User: The target is dihydrofolate reductase from uncultured Varibaculum sp.

Target sequence: MKIGMIWAQAAHRVIGDGQKMLWHVPADLKHFKSTTMGSPIIMGRRSFEALGKRALPGRLNIVLTTQADYLANEAQVATSITQALAVAEASGAQKCWITGGARLYAEGMKLADELIVTYLDLDVGDQPGYAHAPEIPLRLWQVDAARSDSESRPTSGDCSRKVVYYQKAGNTGS

Starting binder: MRKYEIKNEEQLRRAAELVKKVLGLEIPESEYTIRGRKAFVPVDDDDDYLTFYVNGASYVAFFRDEEEAERFVRELREILRE

This is the structural model for those sequences.
Amino acid sequence: MKIGMIWAQAAHRVIGDGQKMLWHVPADLKHFKSTTMGSPIIMGRRSFEALGKRALPGRLNIVLTTQADYLANEAQVATSITQALAVAEASGAQKCWITGGARLYAEGMKLADELIVTYLDLDVGDQPGYAHAPEIPLRLWQVDAARSDSESRPTSGDCSRKVVYYQKAGNTGS
Amino acid sequence: MRKYEIKNEEQLRRAAELVKKVLGLEIPESEYTIRGRKAFVPVDDDDDYLTFYVNGASYVAFFRDEEEAERFVRELREILRE
């Protein structure tokens, strides 16, 4: 099973505040849907709650929390990233997606096979309590130029965006 | 994108109550005062999701199906038309 991670970030690698999105970029929400549809998605409890505690349709939703008795309607609960991945694999999926938040992206960086990152041409500031995307270790990741935008493109909403696909290097070449 | 403007704080309260009732989306009461220029509810043309945009923040909810989207949009339009 392949493991992907998908996120959007503003300046300073800001991804949100754990409760709401700090921007409105409709084309990126459609990109998220089209990328994840039909695949299991793994998200933290706070991310699930930010969606109204409702499973996203058409996808096996897996909510990661240390609260083993957490109630997640129409979703499965996992207490570790290892357990969440086992649930996704047991569903027969060929691919799953880590969809947030910041801690889960940081943990998943060691496990992922693909990153899909939207770079928003937007500065919302950086304040205490803002969540951040992990740094991408460029020794281990390379841009798939054929799939990636070469520059920011205009879209509806708050800003232009550049979608970049990263693939794990086939070997370290070391 | 079908963009529904919220023009005053009474409409904001009623729209926030609607998203909570229909979609489980919690808009904090601290947002019930419009401090920025505009509040909006952009609704996806394919009825996949909405965004509740207020005070520079976006709260996103996904529709379960087209029937839920049509019901929500109908009720929202009633709130916003007075």

Expert: All structures and binding effects here are computed, not measured, and may be mistaken.

User: Binder T51 rests against target H24, and binder R64 lies near the like-charged target R54. Can T51V+R64F be regarded as beneficial for binding?

Expert: No, it is predicted to be highly detrimental, with no reliable bound structure. Both mutations replace polar groups with hydrophobic ones, but their effects cannot be separated. The starting design remains the reference.

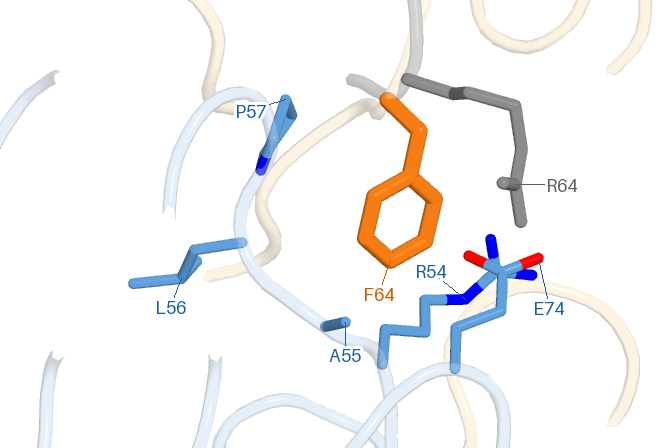
R64F near target R54, P57 and E74, with the old side chain gray, the new one orange and target residues blue. Only one of the repeated predictions is pictured each time, with dashes for its possible hydrogen bonds; the discussion ignores those that don't recur across predictions.

User: Briefly: A57V+R64K and binding? Binder A57 touches target K20, and R64 neighbors target R54.

Expert: Predicted binding is greatly impaired, and the binder finds no convincing placement. Valine adds bulk and lysine keeps the charge, but either could be responsible.

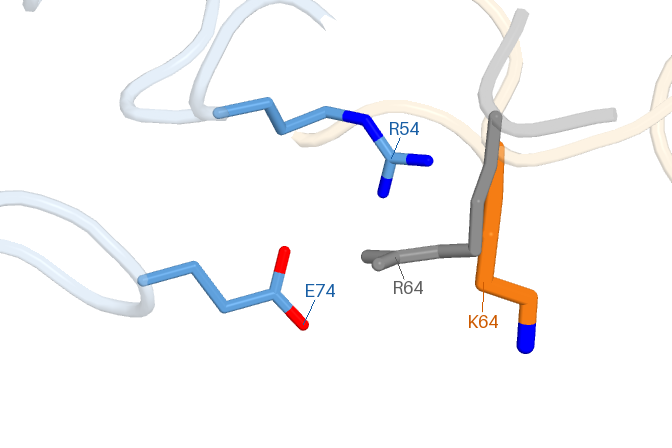
R64K with target R54 and E74.

User: Binder P42 lies against target H24. Would you expect P42Y to loosen the hold?

Expert: No, the predicted hold is about the same, so the reference stays. Tyrosine also touches H24, and its ring apparently adds little.

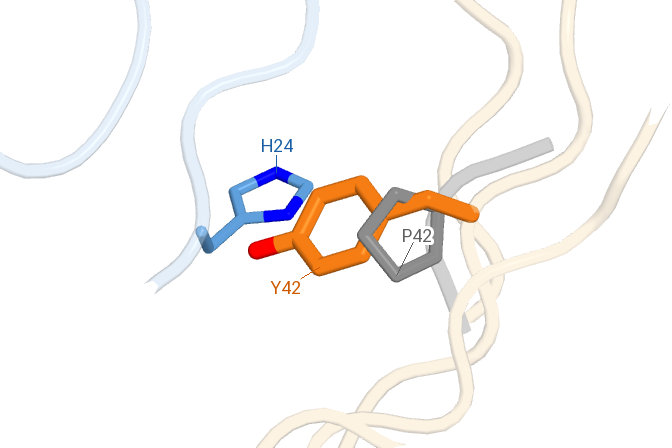
P42Y with target H24.

User: Binder G24, in a loop, grazes target G52 and R54. Does G24Q make the binder less sticky?

Expert: Yes, less sticky in the prediction, with an uncertain bound arrangement. The loop may need glycine's small size or backbone freedom.

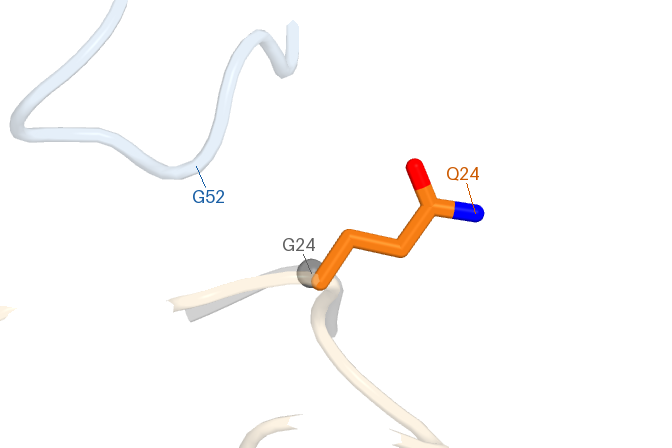
G24Q with target G52.

User: Binder M1 packs against target P26. Is M1K beneficial?

Expert: No, it is computed to be very detrimental, and no dependable complex emerges. A charged lysine probably suits proline's nonpolar ring less well than methionine does.

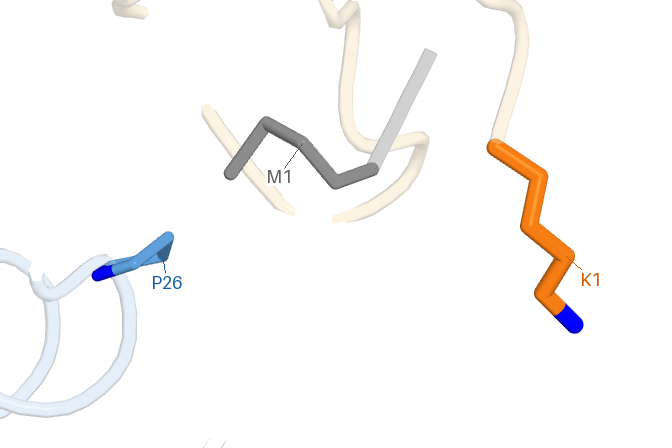
M1K with target P26.

User: What about M1K+Y59E and binding? Binder M1 meets target P26, and Y59 leans on target K20.

Expert: It sharply impairs predicted binding, again without a reliable structure. Glutamate could in principle pair with K20, but it does not rescue M1K, and its own effect is unknown.

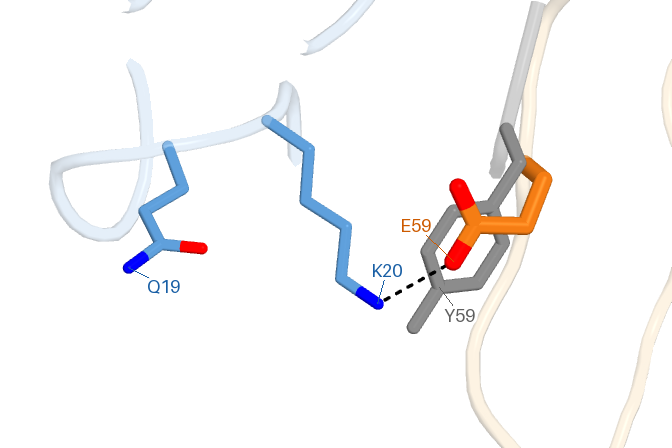
Y59E with target Q19 and K20.

User: Binder F63 only brushes target R54 and P57. Would F63N loosen the hold?

Expert: Yes, the modelled hold loosens greatly, and the binder's placement becomes uncertain. Such faint contacts do not explain this; the ring may support the binder's own fold.

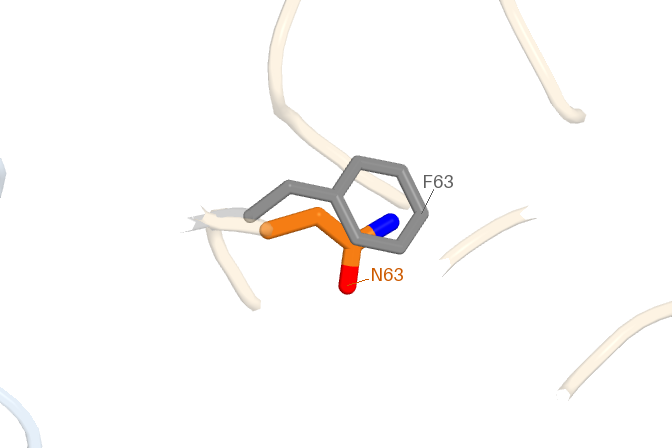
F63N, with no target residue close enough to be drawn.

User: Binder S58 touches target M21, pairs backbones with it, and hydrogen-bonds to the backbone of target W23. Is the S58Q variant less sticky?

Expert: Yes, it is predicted to be far less sticky, with no trustworthy complex. Glutamine is probably too long to reproduce serine's close hydrogen bond.

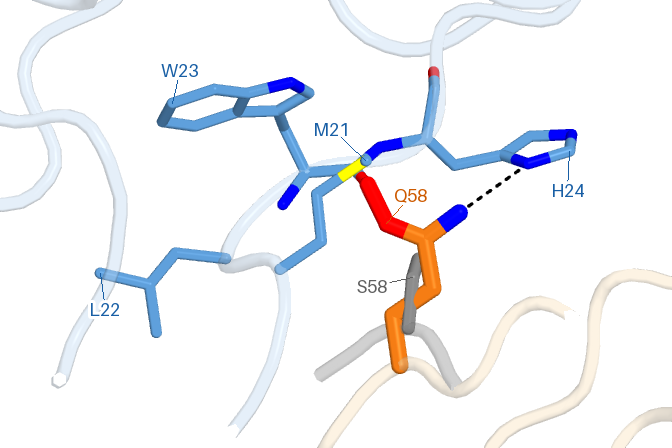
S58Q with target M21, L22, W23 and H24.

User: Can S58D, at that same contact with target M21 and W23, be considered beneficial?

Expert: No, it is strongly detrimental in the model, which cannot place the binder reliably. Aspartate is shorter than glutamine, but it is charged and cannot donate a hydrogen bond as serine's hydroxyl can.

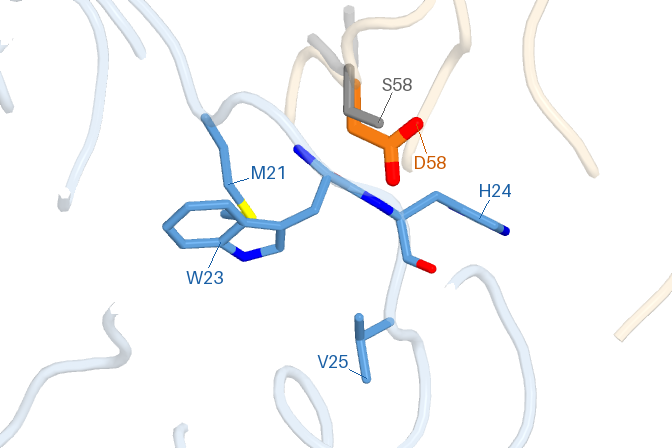
S58D with target M21, W23, H24 and V25.

User: Briefly: G24I, where the binder's glycine skims target G52 and R54?

Expert: It severely impairs computed binding, more than G24Q, and gives no credible complex. Branched isoleucine probably fits this glycine site even less well than flexible glutamine.

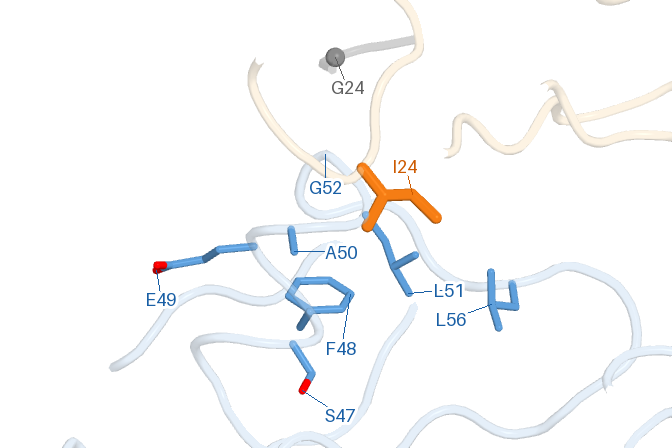
G24I laid onto the reference's pose, with target residues including A50, L51 and G52.

User: Binder Y49 hydrogen-bonds to the backbone of target P26 and packs against target L29. Would you expect Y49F to loosen the hold?

Expert: No, it tightens the predicted hold and becomes the reference. Phenylalanine gives up the hydrogen bond and rests against target P26, L29 and K30. This patch, which includes lysine's hydrocarbon stem, seems to prefer a wholly nonpolar ring.

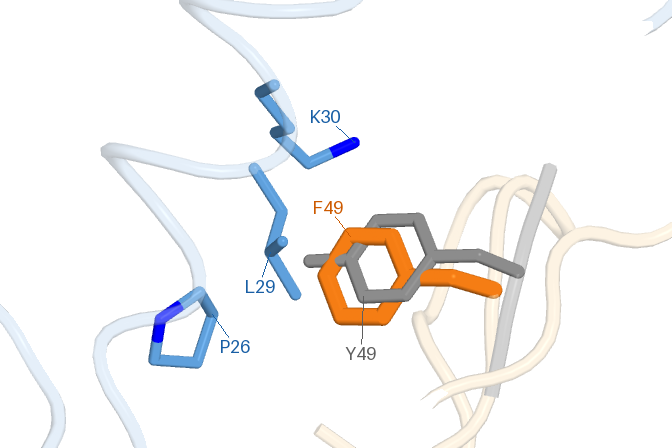
Y49F with target P26, L29 and K30.

User: Binder V22 grazes target R54, and A57 touches target K20. Does adding V22L+A57G make the binder less sticky?

Expert: No, it is predicted to be stickier, and both mutations join the reference. Binder L22 still only grazes R54, while G57 skims target K20, M21 and L22. Elsewhere, binder E31 gains a salt bridge with target K20, and binder F62 reaches target F32. The binder may settle differently, though neither mutation can be credited alone.

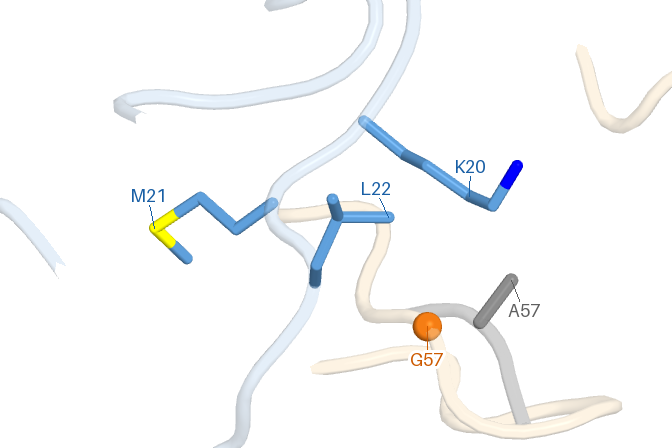
A57G with target K20, M21 and L22.

User: Binder L23 makes a backbone hydrogen bond to target R54. Is L23A beneficial?

Expert: No, it is predicted to be very detrimental. Alanine hardly reaches target L51, G52 and R54, and the bond shifts to binder L22. Binder F40 and D47 pick up target H24 and K30, but D46 and D48 lose their salt bridges to K30, and F49 leaves target P26. Leucine's bulk probably keeps the interface aligned.

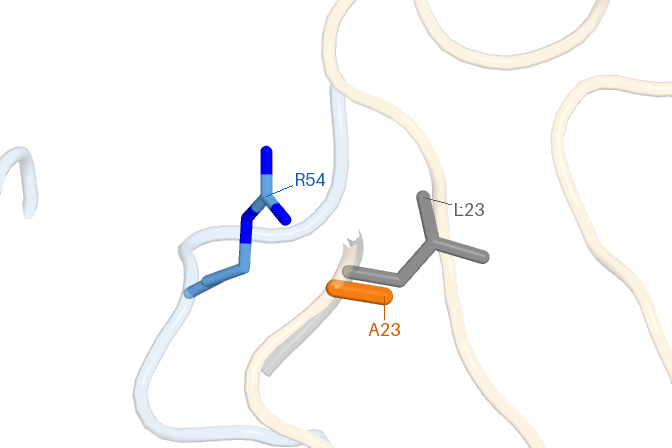
L23A with target R54.

User: Briefly: P42G and binding, with the binder's proline against target H24?

Expert: It improves predicted binding and enters the reference. Glycine makes no lasting target contact, and binder V60 loses touch with target M21, but binder F40 now packs against H24 and T51 hydrogen-bonds to it. Since tyrosine here changed little, the gain may come from making room for these neighbors.

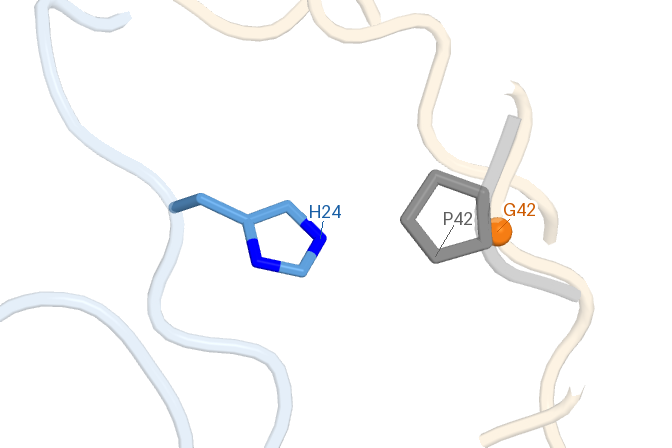
P42G with target H24.

User: Would F40S loosen the hold, given that binder F40 lies against target H24?

Expert: Yes, the expected hold is much looser. Serine has no stable target contact, and binder T51 loses its hydrogen bond to H24. The ring likely helps position the histidine.

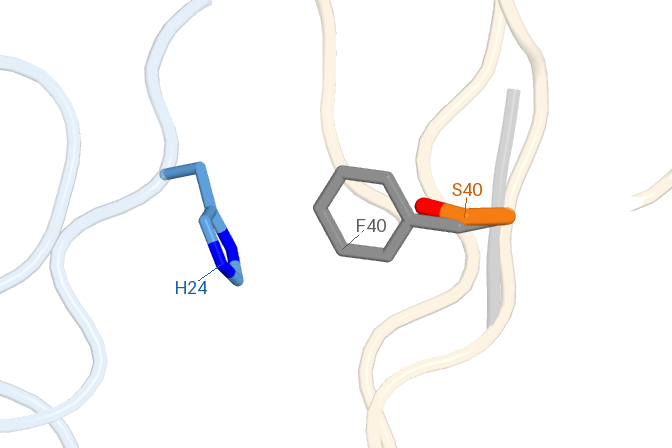
F40S with target H24.

User: Binder M1 touches target P26, while S58 hydrogen-bonds to the backbones of target M21 and W23. Is M1F+S58G less sticky?

Expert: Yes, far less sticky by prediction. Binder F1 covers target H24 and P26, and G58 keeps the backbone pairing with M21, but the bond to W23 disappears, as does binder T51's bond to H24. The missing serine hydroxyl would fit the other results at 58, though M1F may also contribute.

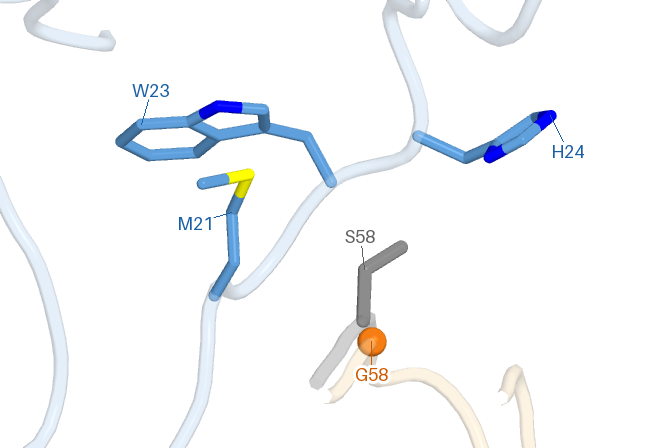
S58G with target M21, W23 and H24.

User: Can L23G, at the binder's backbone hydrogen bond to target R54, be regarded as beneficial?

Expert: No, it is computed to be strongly detrimental. Glycine only skims target L51, G52 and R54, and binder L22 again takes over the bond. Binder M1 gains contact with target H24, but T51 loses its hydrogen bond there and F62 leaves target L51. As with alanine, removing leucine's bulk seems to unsettle distant contacts.

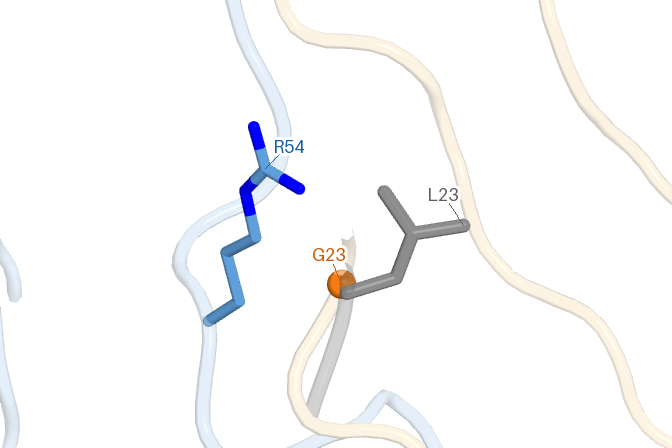
L23G with target R54.

User: Which design is best overall?

Expert: The one carrying V22L+P42G+Y49F+A57G, which has a confidently modelled interface and is predicted to bind far better than the start.

Its sequence is: MRKYEIKNEEQLRRAAELVKKLLGLEIPESEYTIRGRKAFVGVDDDDDFLTFYVNGGSYVAFFRDEEEAERFVRELREILRE

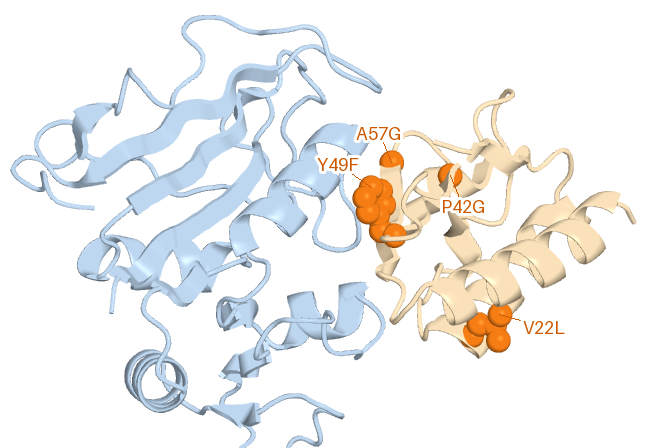
The final complex, with the target pale blue, the binder pale orange and the side chains that differ from the start as orange spheres.

User: What does this target want from a binder?

Expert: The predictions favor nonpolar side chains on the target's P26 and L29 patch, supplied by binder M1, F49 and V60, with binder F62 covering target F32, L51 and L56. Target H24 is best served by binder F40 and Y53, a hydrogen bond from T51, and glycine at 42. Serine suits binder position 58, against the backbone of target M21 and W23.

Acidic binder residues meet the target's positive charges: E31 with K20, D44, D46 and D48 with K30, D48 also with K33, and E68 with R54. These were not mutated, so their individual worth is unknown. Binder L22 and G57 are favored as a pair.

The predictions argue against shrinking binder L23 or F40, replacing G24 or S58, putting lysine at position 1, or making F63 small and polar.